# Design review: a nanobody against a P2X purinoreceptor 7 intracellular domain-containing protein

The target is the P2X purinoreceptor 7 intracellular domain-containing protein from Cyprinoidei.

Target sequence: MEEASAAAAGLQASERQRSLQNWWCSCNKCCEMPTEVESICCNEWNIAMPKLQDDDDIDSIPSYTCLTEDPEFSPLLSRSVLHVVFSLPRINWRRRPKPEGPNGTLSIEQCRLVAYRVVLEWMLKGEHLGRRKRKVLPSCVVKAVRDKYPSPSGRYVGFTEAENAFAML

Starting nanobody, numbered sequentially along the chain: QVQLQESGGGLVQAGGSLRLSCAASGSDFTNFVYGWYRQAPGKQREFVAISLPGMELYAGSVKGRFTISRDNAKNTVYLQMNSLEPEDTAVYYCNVVRGDDEYWGQGTQVTVSA

Computed backbone of the complex, before any changes:
């Protein structure tokens, strides 16, 4: 009884729970996320494996421990890049939004939403995502984007809440 | 530190072609974001073309006529401009994003006569 109860509890225990914890991070850059699906490290993200591993030498150390440390990563988050991507018809908007920031710039929320799309497309080059498919980003990527474009209120739109025009991939 | 020098501008008749060059000093040019922008007199600088890792994007007004490319051996970025129109007249600037920094060239004048 107790062993079966402990095994069932072990299968459902907090040590298997990922949300609101970060024990699963091996890249040292993840943050706690509110859902299980968002609680993922780039090192366990199959999409990221070609960039984080060098198959030429199975014993070689990867160039970077975290995807966000790739030299290609941070330039993708520049406001000029985000503004260009926002302005072009490559994002499948339900209704094309207007810039909501001052003087025709993107608002901070718009910067985050476009940044998530840019990073996804950066990782998926050479692979087609397919229509109606959405991919959750690793929490280390999400943290890097949120650190650059922080919400003044501390509130963020999560993966499961992203059904507005900015969230369609 | 990255420094950018544009060249290849000039006067050309409508329908003609030009190739702009942007020479970058430094060895890290290969995997970063680069682009071309232009500014006509009295107008705001506007996007022309940008190369992100894995994709190249163009303004609608130049798509199909302009091509962005790179020669890594020369640390040089190009903008091939075909079927030029008088509306393409502007100062053209190259741009490179490296890390959190953006670098801009001084610009090269392109003038397209009718």
């Amino acid at each position: 009884m107790e062993e079966a109860s402990a095994a069932a509890a072990g299968l459902q225990a907090s040590e298997r729970q990922r949300s609101l914890q970060n024990w699963w991070c091996s890249c040292n850059k993840c943050c706690e996320m509110p859902t299980e699906v968002e609680s993922i490290c780039c090192n366990e993200w199959n999409i990221a494996m070609p960039k984080l591993q060098d198959d030429d030498d199975i014993d070689s150390i990867p160039s970077y421990t975290c995807l966000t440390e790739d030299p290609e990563f941070s330039p993708l988050l520049s406001r000029s890049v985000l503004h260009v991507v926002f302005s072009l018809p490559r994002i499948n908007w339900r209704r094309r939004p207007k810039p909501e920031g001052p003087n025709g710039t993107l608002s901070i929320e718009q910067c985050r939403l476009v940044a998530y799309r840019v990073v996804l497309e950066w990782m998926l080059k050479g692979e087609h995502l397919g229509r109606r498919k959405r991919k959750v980003l690793p929490s280390c990527v999400v943290k890097a984007v949120r650190d650059k474009y922080p919400s003044p209120s501390g509130r963020y739109v999560g993966f499961t809440e992203a059904e507005n025009a900015f969230a369609m991939l | 530190q990255v420094q950018l020098q544009e060249s290849g501008g000039g006067l050309v008749q409508a329908g003609g072609s030009l190739r702009l060059s942007c020479a970058a000093s430094g060895s890290d040019f290969t995997n970063f974001v680069y682009g071309w922008y232009r500014q006509a007199p009295g107008k705001q600088r506007e996007f022309v073309a940008i190369s992100l890792p894995g994709m190249e994007l163009y303004a609608g007004s130049v798509k199909g006529r302009f091509t962005i490319s790179r020669d890594n051996a020369k640390n040089t970025v190009y903008l091939q401009m075909n079927s030029l129109e008088p509306e393409d007249t502007a100062v053209y600037y190259c741009n490179v994003v490296r890390g959190d920094d953006e670098y801009w060239g001084q610009g090269t004048q392109v003038t397209v006569s009718a």

All structures and binding outcomes described here are computed by a structure prediction model, and none has been measured in an experiment.

## The three CDRs and the target surface around Pro75

The first variant changes Val33 to Met in the binder's CDR1, and computed binding goes down. Val33 rests against Pro75, in a helical part of the target, whereas methionine meets target Val81 instead. Both side chains are nonpolar, so the likely difference is shape: a short, branched residue fits against the proline ring, and a longer, flexible one reaches past it. The starting design remains the incumbent, the best design so far and the basis for the next variant.

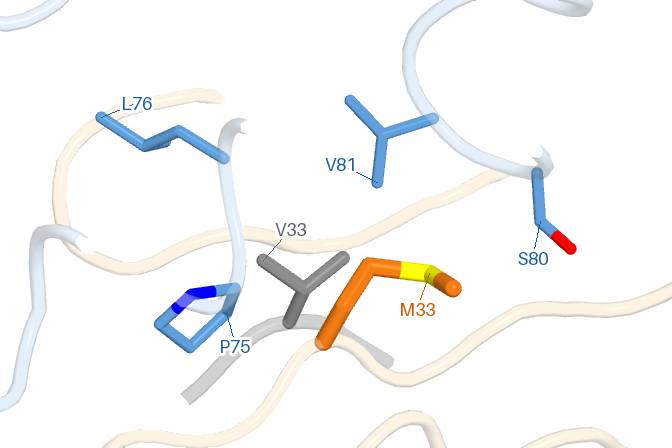
Val33 to Met, with the old side chain in gray, the new one in orange, and target Pro75, Leu76, Ser80 and Val81 in blue. Dashes in these pictures mark polar contacts in a single prediction; a bond that most other predictions lack is treated as absent in the text.

With Phe32 to Trp in CDR1 and Pro53 to Val in CDR2, the nanobody is predicted to bind worse. Neither aromatic residue at position 32 keeps a lasting contact with the target, and valine at 53 lies against target Glu72 just as proline does. The contacts therefore do not explain the loss, and it cannot be assigned to either substitution. Both are dropped.

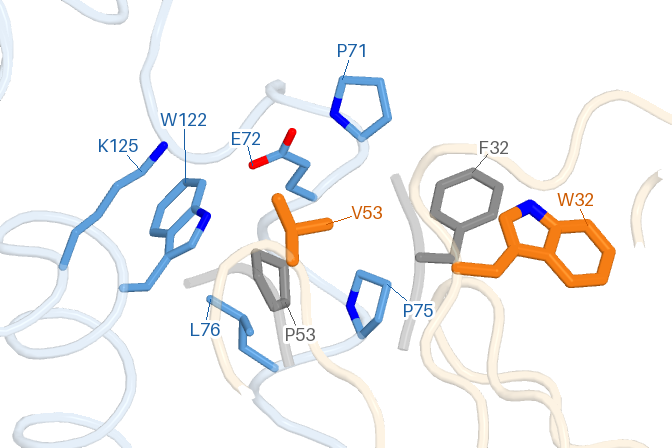
Pro53 to Val and Phe32 to Trp, shown with target Pro71, Glu72, Pro75, Leu76, Trp122 and Lys125.

Pairing Thr30 to Arg in CDR1 with Val97 to Ile in CDR3 raises computed binding. Position 30 has no consistent partner on the target before or after. Val97 only grazes target Pro75, Ser78 and Ser80, while isoleucine, one carbon larger, settles against Pro75 and Ser78. Filling a small gap with a branched nonpolar group is a plausible source of the gain, although the two substitutions arrive together and a contribution from Arg30 cannot be excluded. Both are carried forward in the new incumbent.

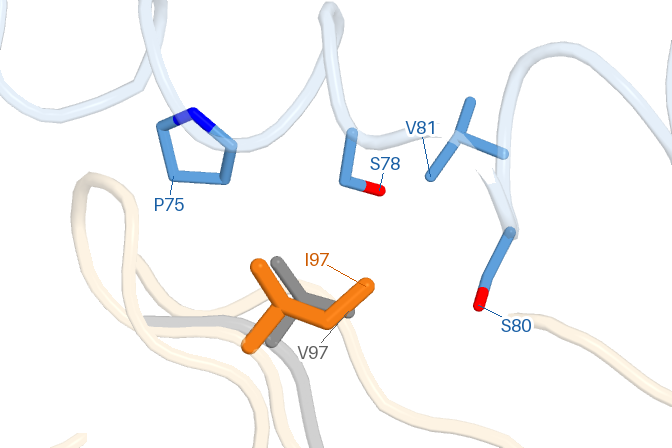
Val97 to Ile beside target Pro75, Ser78, Ser80 and Val81.

Pro53 to Asn, on its own, leaves predicted binding about level. Asparagine takes over the proline's contact with Glu72, a loop residue of the target, and its polar amide brings no evident advantage. The result suggests that CDR2 does not depend on the rigid proline ring to present this position. The incumbent keeps Pro53.

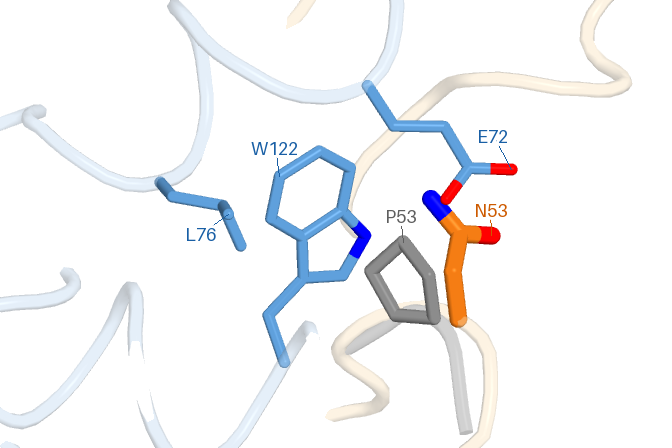
Pro53 to Asn, with target Glu72, Leu76 and Trp122.

The next variant combines Pro53 to Ala and Met55 to Leu, both in CDR2, and is predicted to bind about as well as the incumbent. Alanine still touches target Glu72. Met55 lies against target Glu121 and Gly126, whereas the shorter leucine only brushes Arg90 and Glu121. Elsewhere, binder Asp100 gains a hydrogen bond to target Ser74. Looser contact in one place may be offset by the bond in another, or neither may matter much. The pair is not kept.

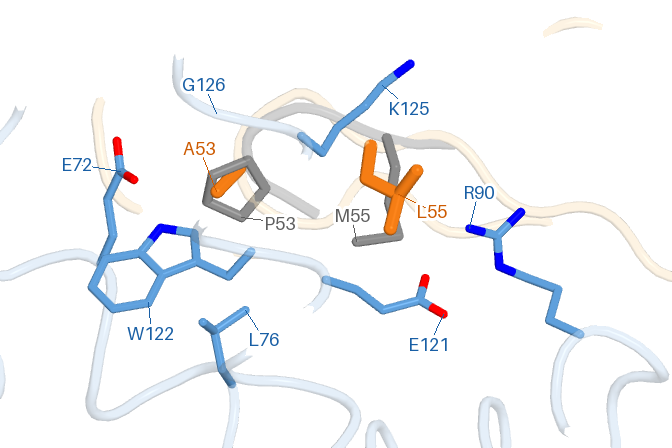
Met55 to Leu and Pro53 to Ala among target residues including Glu72, Arg90, Glu121 and Gly126.

In CDR3, Gly99 to Gln makes no appreciable difference to computed binding. Glycine sits at the fringe of target Ser74 and Pro75, and glutamine engages them no more closely despite its length. Binder Asn31 loses its contact with target Glu72, with no clear net cost. Position 99 appears to have room for a side chain without offering it much to hold, and it stays glycine.

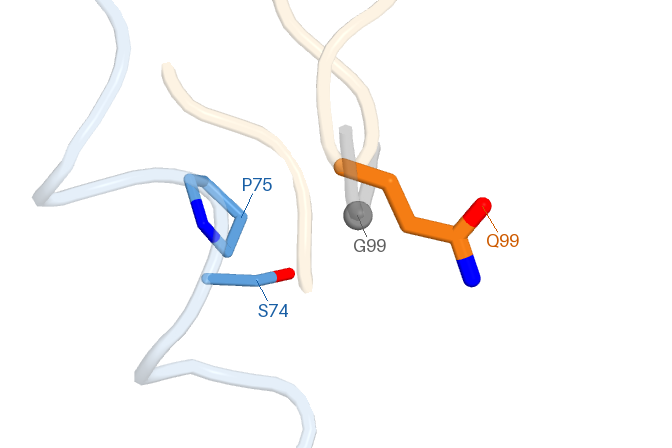
Gly99 to Gln near target Ser74 and Pro75.

## The target stretch from Ser78 to Arg90

When Leu57 to Phe in CDR2 is combined with Glu102 to Lys in CDR3, computed binding falls. Leu57 contacts target Leu88 and Arg90, and phenylalanine keeps Leu88 while exchanging Arg90 for Val85. Glu102 forms a hydrogen bond with target Ser80, which lysine merely leans against. Binder Met55 picks up target Trp122, but binder Ile97 comes away from Pro75 and Ser78, and binder Asn31 from Glu72.

A carboxylate can accept a hydrogen bond from a serine hydroxyl and a lysine ammonium group cannot, so a weakened hold by CDR3 is a reasonable reading. Neither substitution is tested alone, however, and the incumbent takes neither.

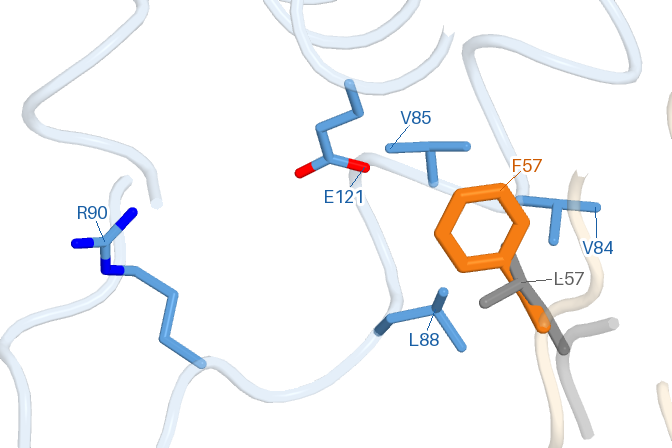
Leu57 to Phe, with target Val84, Val85, Leu88, Arg90 and Glu121.

Changing Ile97 to Gln gives a nanobody that is predicted to bind worse. Glutamine forms hydrogen bonds to target Ser78 and Ser80 in place of the isoleucine's close fit against Pro75 and Ser78. Binder Ile50 gains a contact with target Val84, while binder Glu102 loses its own bond to Ser80. New hydrogen bonds need not be a net gain, since polar groups must give up water to form them, and here they seem too little to repay what is displaced. Ile97 stays.

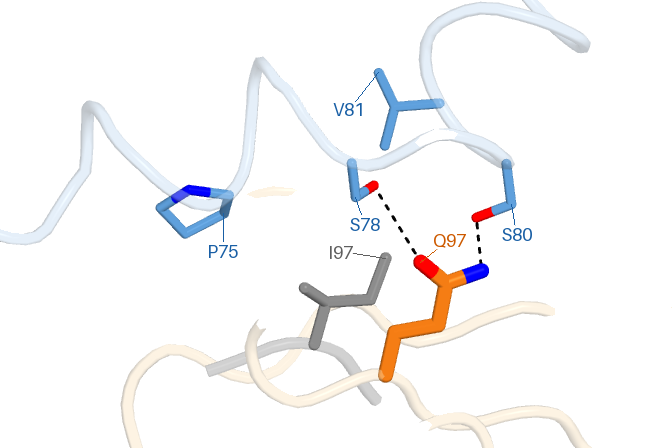
Ile97 to Gln beside target Pro75, Ser78, Ser80 and Val81.

Pro53 to Ala together with Leu57 to Tyr leaves computed binding essentially unchanged. Alanine again keeps the contact with target Glu72. Tyrosine holds target Leu88 but not Arg90, and the binder's framework residue Phe47 loses its contact with Leu88. An aromatic ring can apparently be accommodated at 57. That casts some suspicion on Lys102 in the earlier pair, though tyrosine is an imperfect stand-in for phenylalanine. The incumbent is retained.

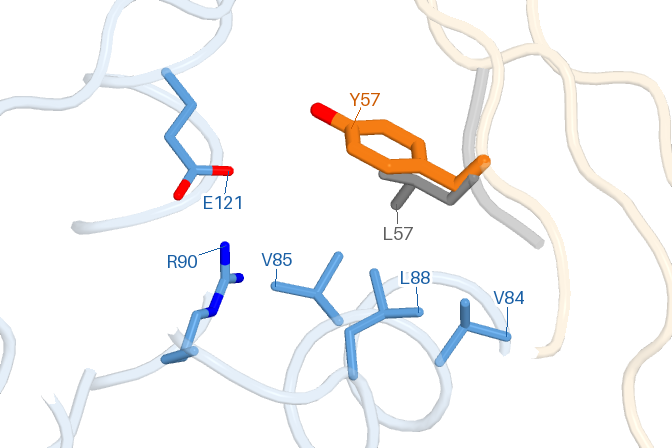
Leu57 to Tyr, with target Val84, Val85, Leu88, Arg90 and Glu121.

## CDR2 beside target Lys125

A variant carrying Gly54 to Arg is predicted to bind much like the incumbent. Glycine makes only a glancing contact with target Lys125. Arginine extends along target Lys51, Trp122 and Lys125 and forms a salt bridge with Glu72, but it also brings its positive charge close to those same lysines. Meanwhile binder Asn31 loses Glu72, and binder Ile97 loses Pro75 and Ser78. The added interactions are probably cancelled by repulsion and by the loosening elsewhere, and arginine is not adopted.

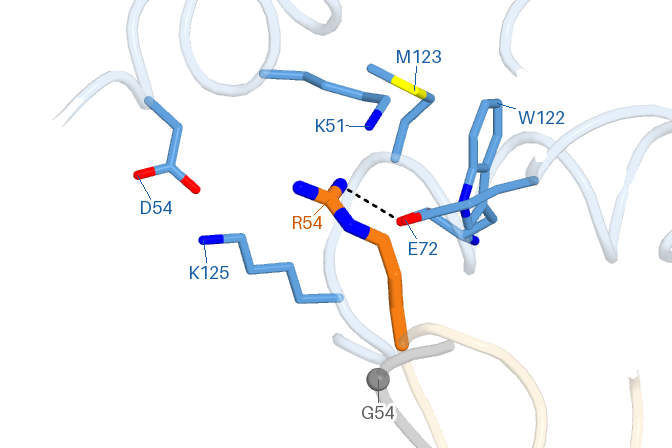
Gly54 to Arg among target residues including Lys51, Glu72, Trp122 and Lys125.

## The target face from Ser74 to Leu88

Leu52 to Arg in CDR2, made along with Ile97 to Tyr in CDR3, sends computed binding sharply down. In the incumbent, Leu52 sits against target Leu76 and Val81, and Ile97 against Pro75 and Ser78. The model cannot place the variant on the target with any certainty, so there are no new contacts to interpret. A charge on a nonpolar patch and a bulky ring in a small space could each be disruptive, but their effects cannot be separated. Both are discarded.

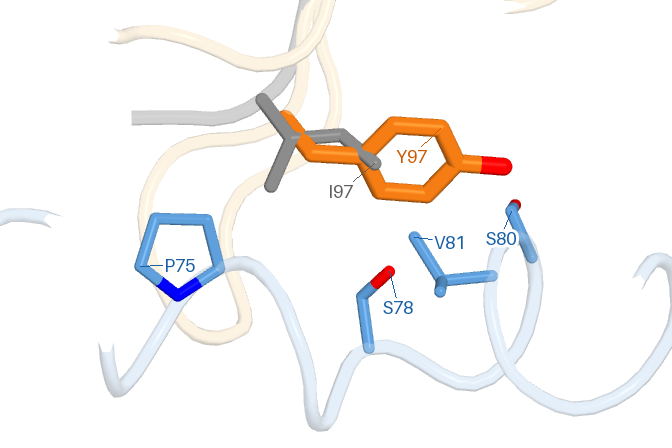
Ile97 to Tyr, with the variant laid onto the incumbent's pose beside target Pro75, Ser78, Ser80 and Val81.

The single substitution Ile97 to Met lowers predicted binding. Methionine touches target Ser80 instead of Pro75 and Ser78. Binder Ile50 and Met55 gain contacts with target Val84 and Trp122 respectively, and binder Asn31 loses Glu72. Because methionine is nonpolar and close to isoleucine in volume, hydrophobicity alone seems insufficient here, and the compact, branched shape probably matters too. The incumbent stands.

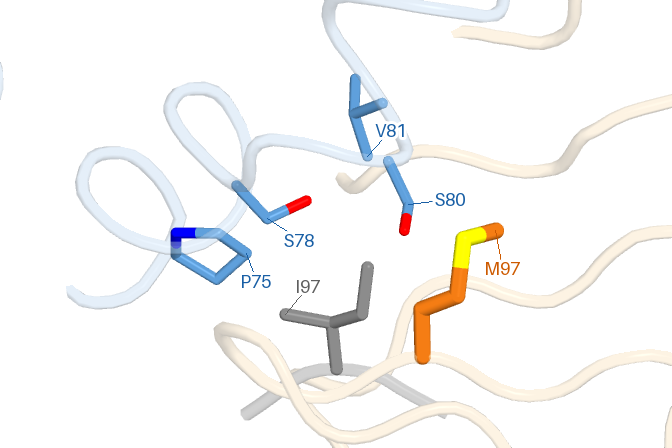
Ile97 to Met, shown with target Pro75, Ser78, Ser80 and Val81.

With Ile97 to Lys, the nanobody is again predicted to bind worse. Lysine reaches to target His83, where it makes a hydrogen bond, and lies along His83 and Val84 as the whole binder shifts. Binder Val33 moves from target Pro75 to Val84, binder Ile50 gains Val84 and Leu88, and binder Asn31 leaves Pro71 and Glu72. The long, charged side chain appears unable to use the isoleucine's site, and the contacts of the shifted pose do not seem to compensate. Lysine is not kept.

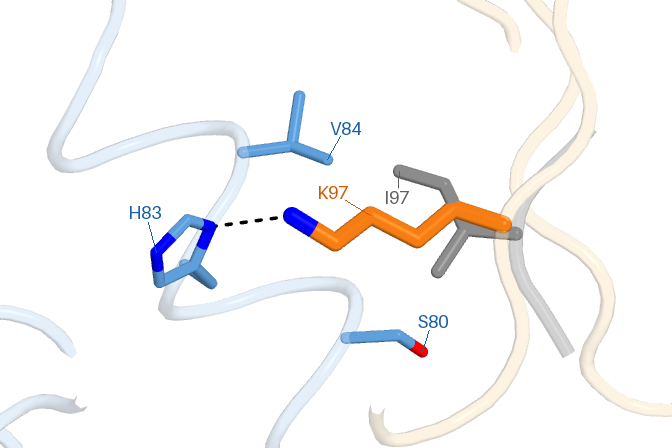
Ile97 to Lys, with the old binder laid onto the new pose near target Ser80, His83 and Val84.

After Ile97 to Thr, computed binding goes down. Threonine branches at the same carbon as isoleucine but is smaller and polar, and it only skims target Ser78 and Ser80, without reaching Pro75. Binder Glu102 loses its hydrogen bond to Ser80 and binder Asn31 its contact with Glu72, although binder Ile50 and Met55 gain target Val84 and Trp122. Branching seems of little use without enough nonpolar bulk to fill the site, and isoleucine remains.

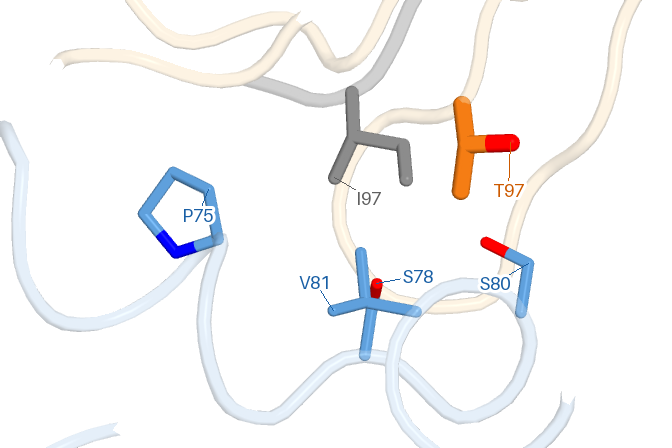
Ile97 to Thr next to target Pro75, Ser78, Ser80 and Val81.

In CDR2, Leu57 to Met holds predicted binding roughly steady. Methionine keeps target Leu88 and trades Arg90 for Val85, while binder Met55 gains target Trp122. Every side chain tried at 57 reaches Leu88, which suggests a nonpolar contact with loose requirements for shape. The incumbent keeps its leucine.

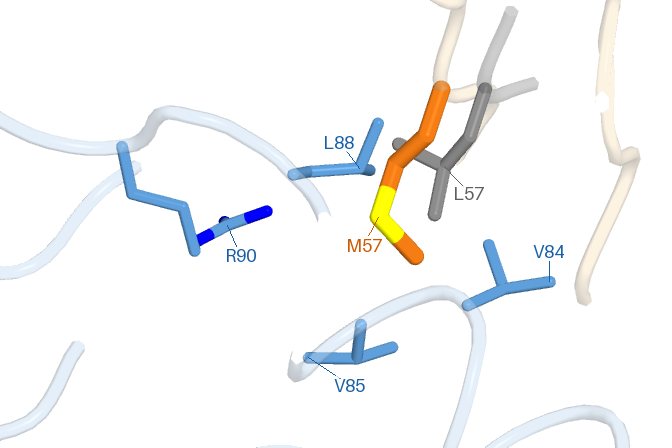
Leu57 to Met, with target Val84, Val85, Leu88 and Arg90.

The variant with Ile97 to Ser is predicted to bind far worse. Serine makes a hydrogen bond to target Ser80 but gives up the fit against Pro75 and Ser78. The loss extends to CDR1, where Val33 parts from target Pro75 and Asn31 from target Pro71 and Glu72, even as binder Ile50 gains Val84. Every single substitution of Ile97 gives up that residue's contact with Pro75, and the small, polar serine may fare especially badly because it leaves the space largely empty. It is not carried forward.

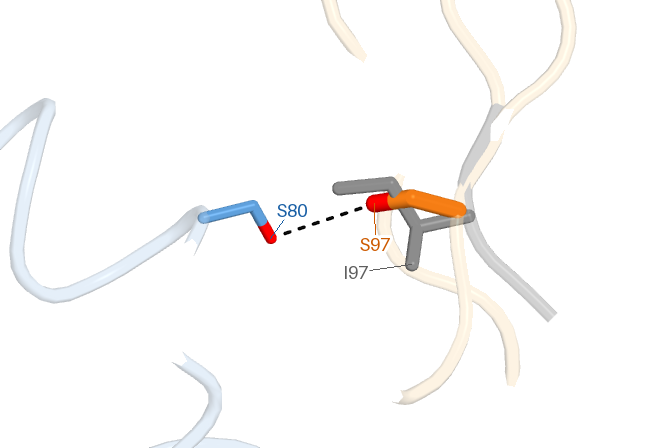
Ile97 to Ser, with the old binder laid onto the new pose beside target Ser80.

Gly99 to Ile neither raises nor lowers computed binding to any clear degree. Like glycine and glutamine, isoleucine makes only marginal contact with target Ser74 and Pro75. With a polar and a nonpolar replacement both neutral, this CDR3 position probably lies at the rim of the interface. Gly99 is retained.

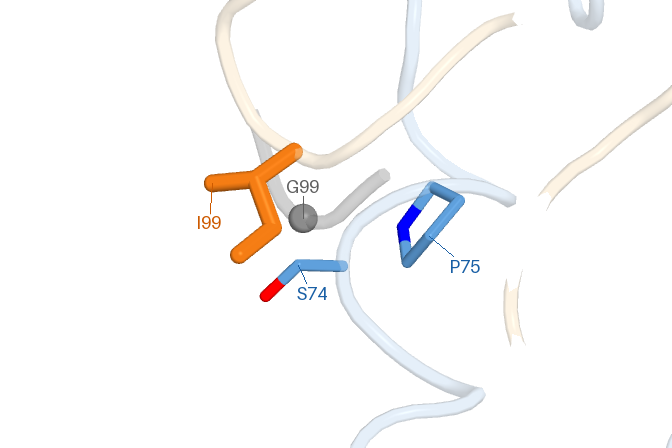
Gly99 to Ile near target Ser74 and Pro75.

## CDR2 beside target Trp122

With Gly54 to Thr, computed binding goes up. Where glycine hardly reaches target Lys125, threonine nestles against both Trp122 and Lys125. Its neighbor Pro53 gains a contact with target Leu76, while binder Met55 loses Glu121. This substitution is made alone, so the gain belongs to it. Arginine also reaches Trp122 and Lys125, but threonine does so without adding a positive charge or drawing Ile97 from its site, which may explain the difference. The variant becomes the incumbent.

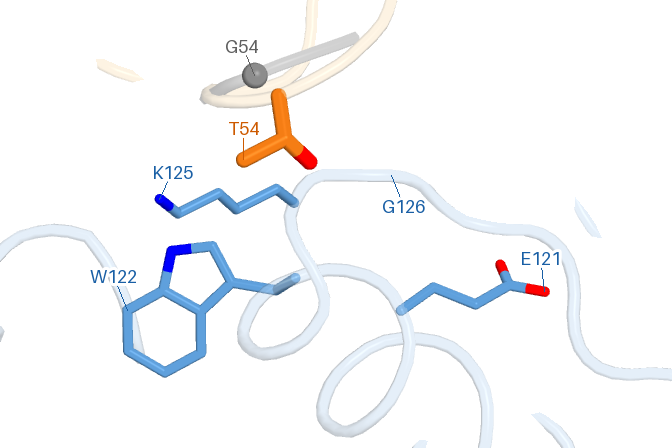
Gly54 to Thr, with target Glu121, Trp122, Lys125 and Gly126.

## The interface as a whole

The best design overall carries Thr30 to Arg, Gly54 to Thr and Val97 to Ile. It is predicted to bind far better than the starting nanobody, and its interface is modelled with moderate confidence.

Final sequence: QVQLQESGGGLVQAGGSLRLSCAASGSDFRNFVYGWYRQAPGKQREFVAISLPTMELYAGSVKGRFTISRDNAKNTVYLQMNSLEPEDTAVYYCNVIRGDDEYWGQGTQVTVSA

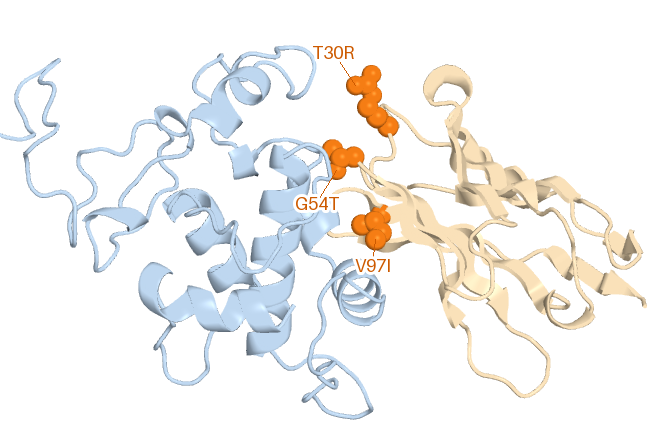
The whole final complex, with the target in pale blue, the binder in pale orange, and the substituted side chains Arg30, Thr54 and Ile97 as orange spheres.

The predictions favor a binder that covers the target's nonpolar surface with closely fitting side chains. The clearest preference is for isoleucine at binder position 97, against target Pro75 and Ser78. Valine at 33 shares Pro75 and is favored over methionine. At 54, a small, uncharged threonine suits target Trp122 and Lys125.

Around these positions, binder Leu52 covers target Val81, binder Phe47 covers Val84 and Leu88, and binder Leu57 also meets Leu88. Binder Pro53 touches target Glu72, Leu76 and Trp122. The acidic residues of CDR3 supply the polar links, with Asp100 forming a salt bridge to target Lys148 and Glu102 a hydrogen bond to target Ser80. The case for keeping Phe47, Leu52, Asp100 and Glu102 rests mainly on their modelled contacts, since none is varied alone. Positions 53, 57 and 99 accept some substitutions without predicted benefit, and the role of Arg30 is unresolved.

The predictions disfavor polar, charged or long unbranched side chains at 97, even those that add hydrogen bonds, and they show no gain from arginine at 54 beside the target's lysines. They also advise caution over Arg52, Tyr97, Lys102 and the other substitutions seen only in pairs that lower computed binding. What they favor most is a modest addition of well-fitting bulk that leaves the contacts around target Pro75 intact.